# Substitutions at the interface of a nanobody with ferrous iron transport protein A

Target, ferrous iron transport protein A from Anaerolineae: MTLLEVPSGKRARLVKVHDSLRAKLKTHGLHIGDDLRILRVAPLGGPLLVEVNGREIALGRAVAEKIFVEVE

Starting binder, a 112-residue nanobody: EVQLVESGGGLVQAGGSLRLSCVASGITISNKVLAWYRQPPGNERDWVATISSFGPSYADSVKGRFTVSRDNAKNTLYLQMNSLEPEDTATYYCWDMRGDIWGQGTLVTVSS

Modelled complex:
């Protein structure tokens, strides 16, 4: 499933990303196999707040649609 | 106590520019997710921009005109607003997304 489809508060594992995002995600420290936790979904079109590797990042909805995960 | 304080709002003519500031205390912003929202008069609050370690993101309505940034040494979030339109008239709030802490807002009025 895409990261955008994961319910808030759930953990997921990064399994695949669209090729167009691979370099950007690597530069920002996201790798295949990373454990992600959805902390919050910002209201009114805002991004997802995600915890990964002890860091908090915001991912826009368009980006989250191109990130594929397995829910744990 | 965690506090976010916005400033820099005011009256500006259409096509003008303003820079908003959000000074944080009680938290260190360097690795936090911070956002700008705005509330037009009589309307709901809308997302404007977000900054995180992944970089900035913007609502379509402001993309190319607004730039979010932060100065970690001053613990301050900025919103540079260029090419302002009357539709940008709103109270602008900064928001600590993880802590769910809002500032009090700063009013921006764009006259035609």
């Amino acid at each position: 499933m895409t990261l955008l489809e994961v319910p808030s508060g759930k953990r997921a594992r990064l399994v695949k990303v669209h090729d167009s995002l691979r370099a950007k995600l690597k530069t920002h420290g996201l790798h295949i196999g990373d454990d992600l936790r959805i902390l919050r979904v910002a209201p009114l079109g805002g991004p997802l707040l995600v915890e990964v590797n002890g860091r908090e990042i915001a991912l826009g909805r368009a980006v989250a649609e191109k990130i594929f995960v397995e829910v744990e | 106590e965690v506090q976010l304080v916005e400033s820099g709002g005011g009256l500006v003519q259409a096509g003008g520019s303003l820079r908003l500031s959000c000074v944080a205390s009680g938290i260190t912003i360097s690795n936090k997710v911070l956002a700008w929202y705005r509330q037009p008069p009589g309307n709901e609050r809308d997302w404007v921009a977000t900054i995180s370690s992944f970089g900035p993101s913007y609502a379509d309505s402001v993309k190319g005109r607004f730039t979010v940034s932060r100065d970690n040494a001053k613990n301050t979030l900025y919103l540079q607003m260029n090419s302002l339109e009357p539709e940008d008239t709103a109270t602008y709030y900064c928001w600590d997304m993880r802590g769910d802490i809002w500032g009090q807002g700063t009013l921006v009025t764009v006259s035609s």

The site on the target comprises strand residues Arg40, Leu48, Leu49 and Glu56 to Leu59, loop residues Ala42 to Pro47 and Gly60, and helix residues Thr27, His28 and Val63. Numbering is sequential along each chain and follows no antibody scheme. All structures and binding outcomes described here are computed predictions, not measurements.

Each step modifies the template, meaning the best design so far. The first template is the starting nanobody, which cannot be placed reliably on the target.

## The CDR loops and the target surface

Step 1, Asp100Glu in CDR3, is predicted to leave the binder better able to bind the target. A defined complex emerges, with Glu100 lying against target Arg40 and forming a salt bridge to it. Since the charge is unchanged, the benefit plausibly comes from the reach of the extra methylene group. This variant becomes the template.

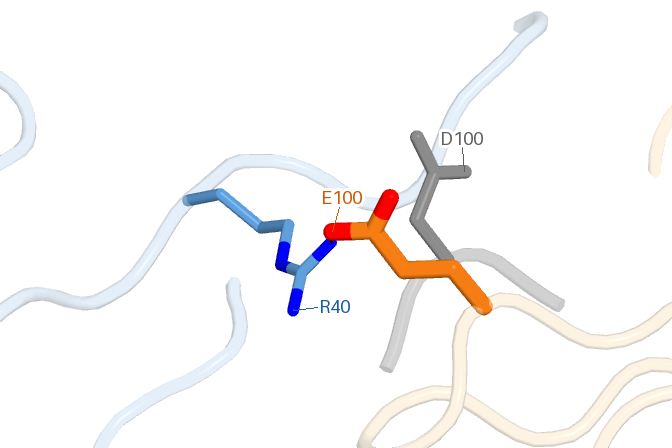
Asp100Glu beside target Arg40, with the old side chain in gray, the new one in orange and the target residue in blue. Each close-up shows one of several predicted models, with close polar atoms joined by dashes; the text follows the consensus of the predictions, so the two can differ.

In step 2, the complex with the CDR2 variant Ser57Trp is modelled as less tight than the template's. Ser57 only grazes target Pro47, and with the bulky indole there is no reliable binding arrangement whose contacts could explain the loss. The template is unchanged.

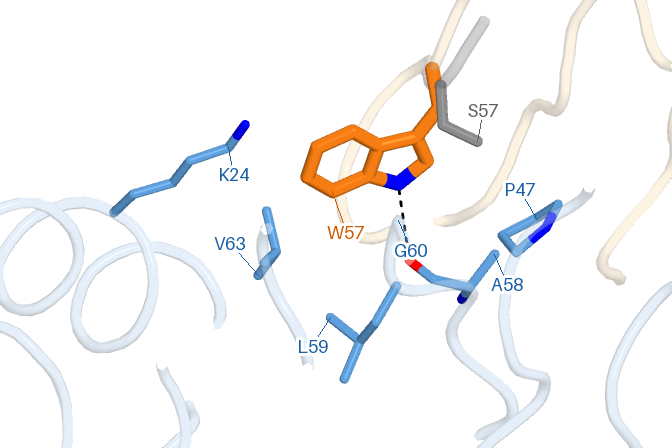
Ser57Trp with target Lys24, Pro47, Ala58, Leu59 and Val63.

Step 3, Ser30Arg+Phe54Asn+Met97Tyr+Arg98Tyr, has a higher estimated affinity than the template. In CDR2, Phe54 lies against target Lys24, Leu25, His28, Leu30, Ile57 and Leu59, whereas the smaller, polar Asn54 keeps Ile57 and hydrogen-bonds to the His28 backbone. CDR1 position 30 makes no stable contact in either form.

In CDR3, Met97 contacts target Leu49 and Glu56 and bonds to Arg40 through its own backbone. Tyr97 instead covers target Ala42, Pro47 and Leu49 and hydrogen-bonds to the Pro47 backbone. Tyr98 replaces the Arg98 salt bridge to target Glu56 with a hydrogen bond, rests on Leu49 and Glu56, and makes a backbone bond to Arg40. Tyrosine may suit this mixed nonpolar and polar surface, but no single substitution can be credited. All four are carried forward.

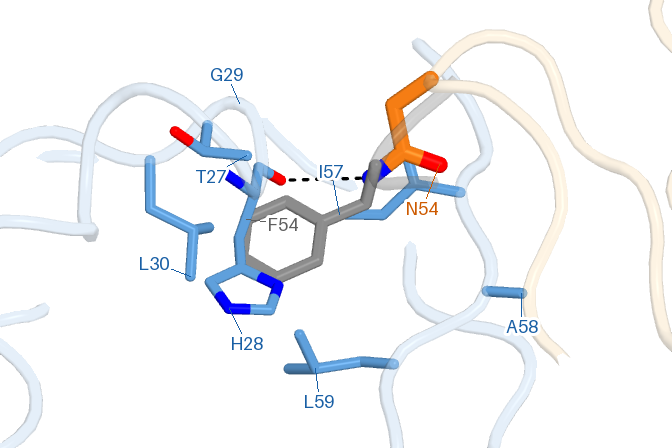
Phe54Asn with target His28, Leu30, Ile57 and Leu59.

Step 4, Asn54Ile+Tyr98Phe, is expected to leave the binder far less able to bind, and is discarded. No dependable complex remains. Both substitutions remove hydrogen-bonding groups, the amide near target His28 and the hydroxyl near target Glu56, and either loss could be responsible.

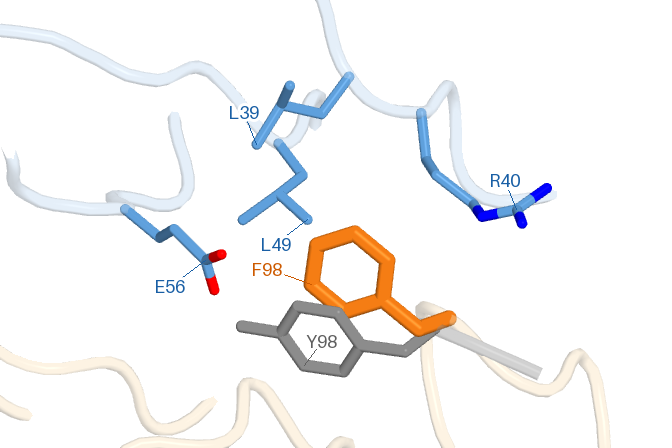
Tyr98Phe with target Leu39, Arg40, Leu49 and Glu56.

In step 5, the Tyr97Gln variant is predicted to bind less tightly than the template. Its position on the target becomes uncertain. Glutamine can still form hydrogen bonds but probably cannot replace the ring over target Ala42, Pro47 and Leu49, and Tyr97 stays.

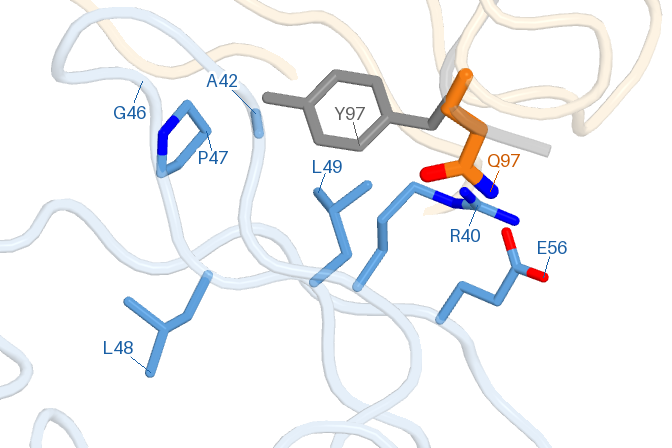
Tyr97Gln with target Arg40, Ala42, Pro47 and Leu49.

Step 6 repeats Ser57Trp on the present template, and the estimated affinity is higher. Where serine merely brushes target Pro47, tryptophan spreads across His28, Pro47, Ala58, Leu59, Gly60 and Val63 and hydrogen-bonds to the Ala58 backbone. Binder Asn54 also gains packing and a hydrogen bond with target His28. Trp57 is adopted.

The contrast with step 2 shows that a substitution depends on its background. Phe54 may have competed with the indole for target His28 and Leu59, although the two templates also differ at three other positions.

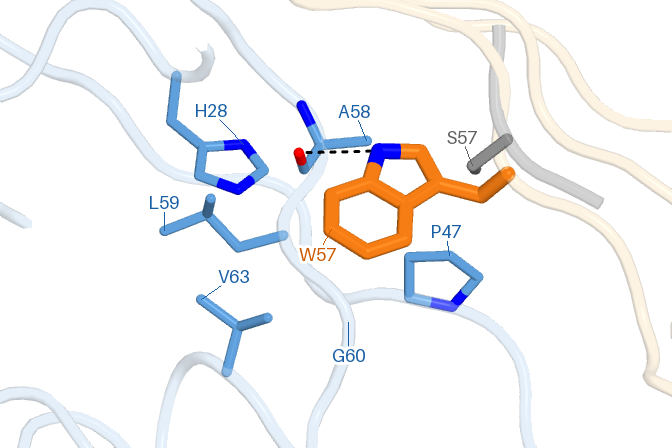
Ser57Trp with target His28, Pro47, Ala58 to Gly60 and Val63.

## The target's strand surface around Leu49 and Glu56

Step 7, Val33Lys in CDR1, is predicted to leave the binder less able to bind. Valine touches target Leu49 and Ile57, while lysine keeps Leu49 and exchanges Ile57 for a salt bridge with Glu56. Binder Asn54 also loses its packing against target His28. The ion pair may not repay the cost of placing a charge beside nonpolar residues. Val33 is retained.

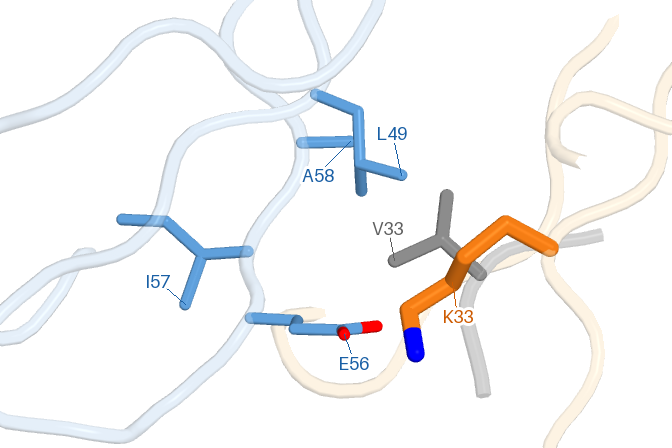
Val33Lys with target Leu49 and Glu56 to Ala58.

In step 8, the Tyr97Trp complex is computed to be less tight than the template's. The larger ring keeps target Leu49 but leaves Ala42 and Pro47 for Leu39, Arg40 and Glu56, hydrogen-bonding to the last. Binder Trp57 loses target Pro47, and binder Tyr98 loses target Leu49. Tyrosine appears to fit better among its neighbours and is kept.

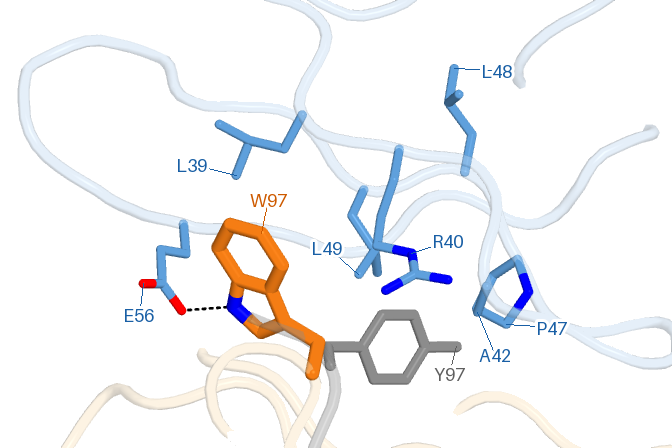
Tyr97Trp with target Leu39, Arg40, Pro47, Leu49 and Glu56.

## CDR2 and the neighbouring loops

Step 9, Val33Ala+Trp57Ser+Tyr98Lys+Gly99Asn, has a lower estimated affinity than the template and is dropped. Ser57 gives up the broad indole contact, and Ala33 keeps target Leu49 but not Ile57. Lys98 makes a backbone bond to target Arg40 but lacks the packing that Tyr98 has on Arg40 and Leu49 in this template. CDR3 position 99 stays unengaged. Reduced packing is a likely cause, though it cannot be assigned to one position.

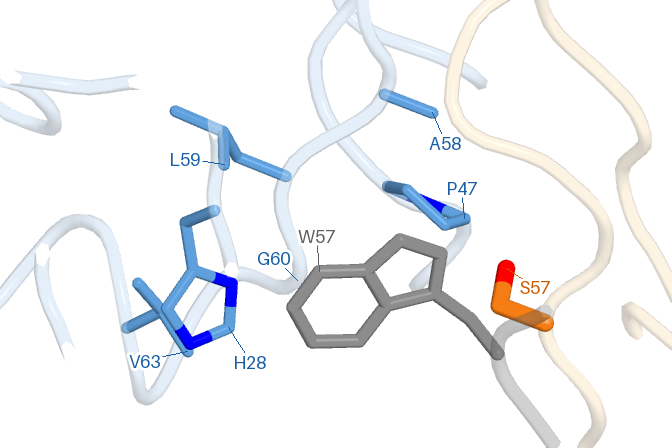
Trp57Ser with target His28, Pro47, Ala58 to Gly60 and Val63.

Step 10, Trp57Asn+Tyr98Arg, is expected to leave the binder less able to bind. Asn57 retains only target Pro47 from the patch that tryptophan covers. Arg98 forms a salt bridge with target Glu56 but also brings positive charge close to Arg40. Lost packing and repulsion may both contribute, and the template stands.

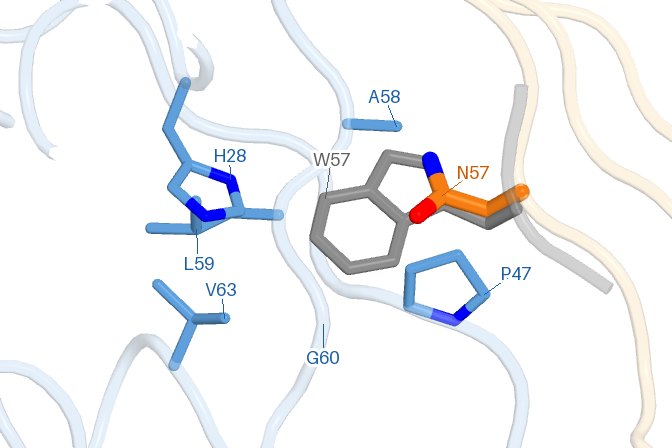
Trp57Asn with target His28, Pro47, Ala58 to Gly60 and Val63.

In step 11, the Asn54Phe+Tyr97Phe variant is predicted to bind far less tightly than the template, and is rejected. It has no reliable placement. Phenylalanine side chains cannot reproduce the hydrogen bonds from Asn54 to target His28 and the Ala58 backbone, or from Tyr97 to the target's Pro47 backbone. Phe54 might also crowd binder Trp57, but these effects are not separated.

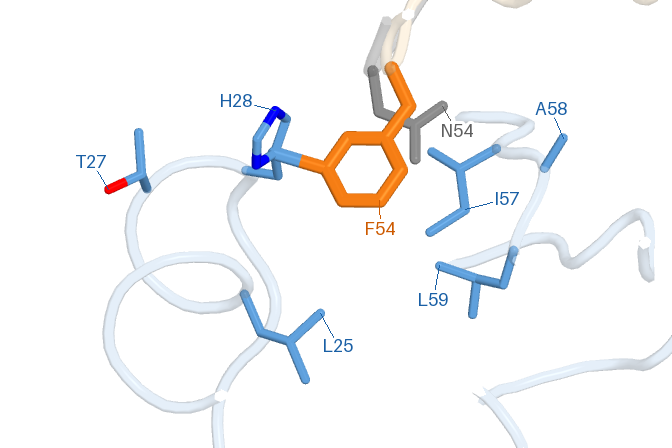
Asn54Phe with target Leu25, His28 and Ile57 to Leu59.

Step 12, Ser52Asp+Tyr98Ile, has an affinity estimated to be below the template's. In CDR2, Asp52 preserves the serine's packing on target Ala58 and its bond to that residue's backbone. Ile98 keeps target Leu49, adds Glu56 and meets Arg40 through a backbone bond instead of packing. The cost may be indirect, as binder Val33 and Asn54 both lose target Ile57, and Asn54 loses its bond to Ala58. Neither substitution is kept.

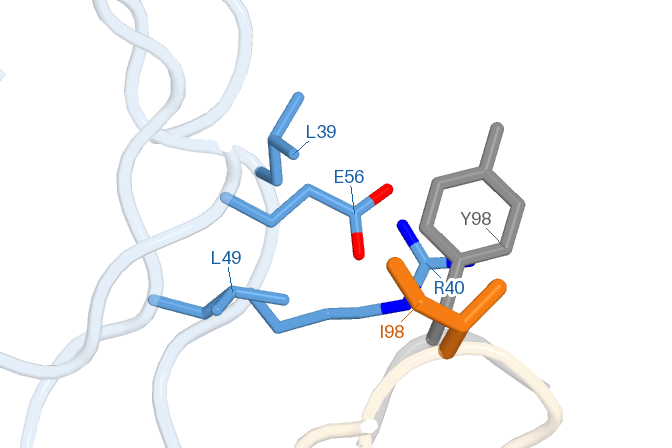
Tyr98Ile with target Leu39, Arg40, Leu49 and Glu56.

Step 13, Trp57Thr, is predicted to leave the binder far less able to bind. Threonine scarcely reaches target Pro47 and misses the rest of the tryptophan's patch, and the bond from binder Asn54 to target His28 disappears. This single substitution isolates the value of Trp57 in this template, probably as a broad packing surface that also steadies its neighbours. Trp57 remains.

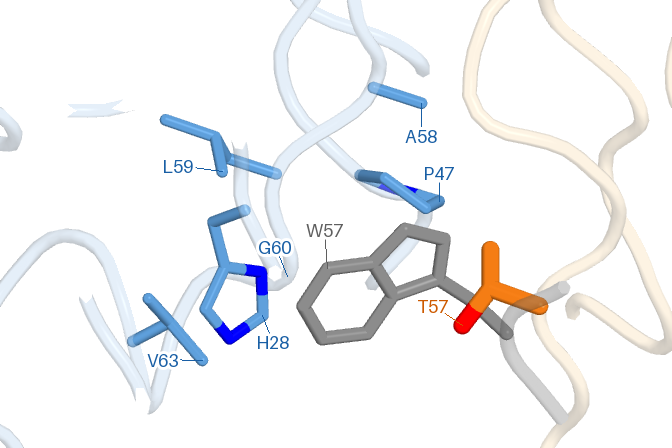
Trp57Thr with target His28, Pro47, Ala58 to Gly60 and Val63.

In step 14, Ser52Asp alone gives a complex modelled as far less tight than the template's. Asp52 still bonds to the target's Ala58 backbone, but its packing shifts to Ile57. Binder Asn54 loses target Ile57 and redirects its His28 bond to the backbone, while binder Lys63 approaches the like-charged target Lys24. As in step 12, aspartate seems to disturb nearby contacts, though why the penalty is larger here is unclear. Ser52 stays.

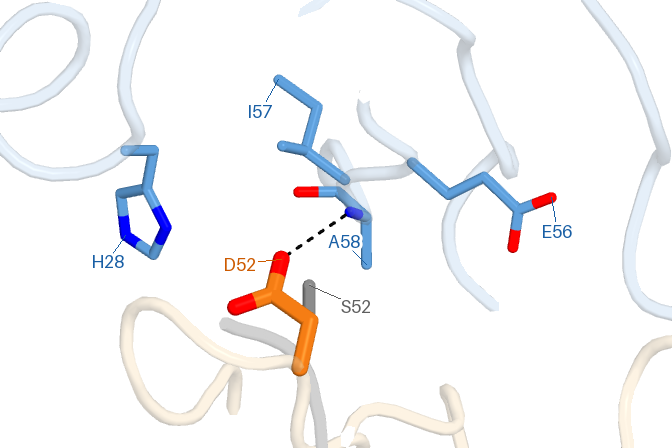
Ser52Asp with target His28 and Glu56 to Ala58.

Step 15, Ser53Asn+Gly99Arg, has a higher estimated affinity than the template. Ser53 in CDR2 only skims target Glu56 and Ile57, and neither Asn53 nor either residue at position 99 makes a lasting contact. Binder Tyr97 gains a backbone bond to target Arg40, but binder Val33 loses target Ile57 and binder Ser52 loses its bond to target Ala58. The contacts do not clearly explain the gain. Both substitutions enter the template.

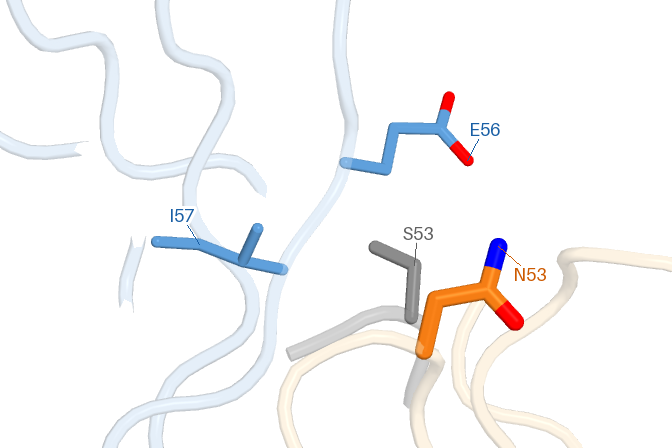
Ser53Asn with target Glu56 and Ile57.

Step 16, Lys32Phe+Ser52Gly, is expected to leave the binder far less able to bind, and is not adopted. CDR1 position 32 has no persistent contact before or after. Gly52 loses the serine's contact with target Ala58, and binder Asn54 loses its bond to target His28. Glycine may loosen CDR2, although an indirect effect of Phe32 cannot be excluded.

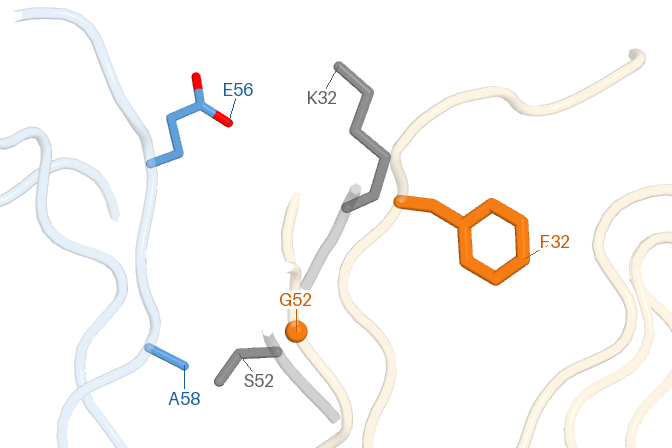
Lys32Phe+Ser52Gly with target Glu56 and Ala58.

## The interface as a whole

The best design is that of step 15, Ser30Arg+Ser53Asn+Phe54Asn+Ser57Trp+Met97Tyr+Arg98Tyr+Gly99Arg+Asp100Glu. It is predicted to bind far better than the starting nanobody, through a confidently modelled interface.

Final sequence: EVQLVESGGGLVQAGGSLRLSCVASGITIRNKVLAWYRQPPGNERDWVATISNNGPWYADSVKGRFTVSRDNAKNTLYLQMNSLEPEDTATYYCWDYYREIWGQGTLVTVSS

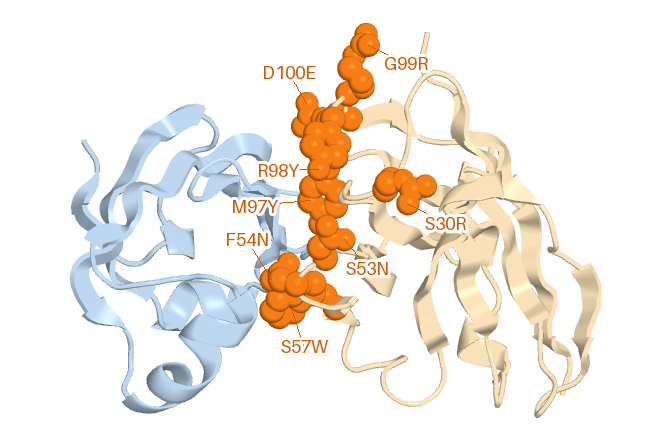
The final complex, with the target in pale blue, the binder in pale orange and side chains that differ from the start as orange spheres.

For this target, the predictions favor aromatic side chains that also form hydrogen bonds: binder Trp57 on the patch formed by target His28, Pro47, Ala58 to Gly60 and Val63, and binder Tyr97 over target Ala42, Pro47 and Leu49. They also favor Glu100 opposite target Arg40, nonpolar Val33 against target Leu49, and small, neutral Ser52 beside target Ala58. Compact, polar Asn54 near target His28 and Tyr98 across target Leu49 and Glu56 are supported only by combined substitutions. Binder Tyr37, Trp47, Thr50, Trp95 and Trp102 line the target loop from Ala42 to Pro47, but are untested.

The predictions disfavor shrinking Trp57 once it is seated, replacing Tyr97 with glutamine or tryptophan, and placing lysine at position 33 or aspartate at 52. More tentatively, they argue against bulky nonpolar residues at 54. No variant that adds a salt bridge to target Glu56 improves predicted binding, so preserving the existing packing appears more useful than pursuing that charge.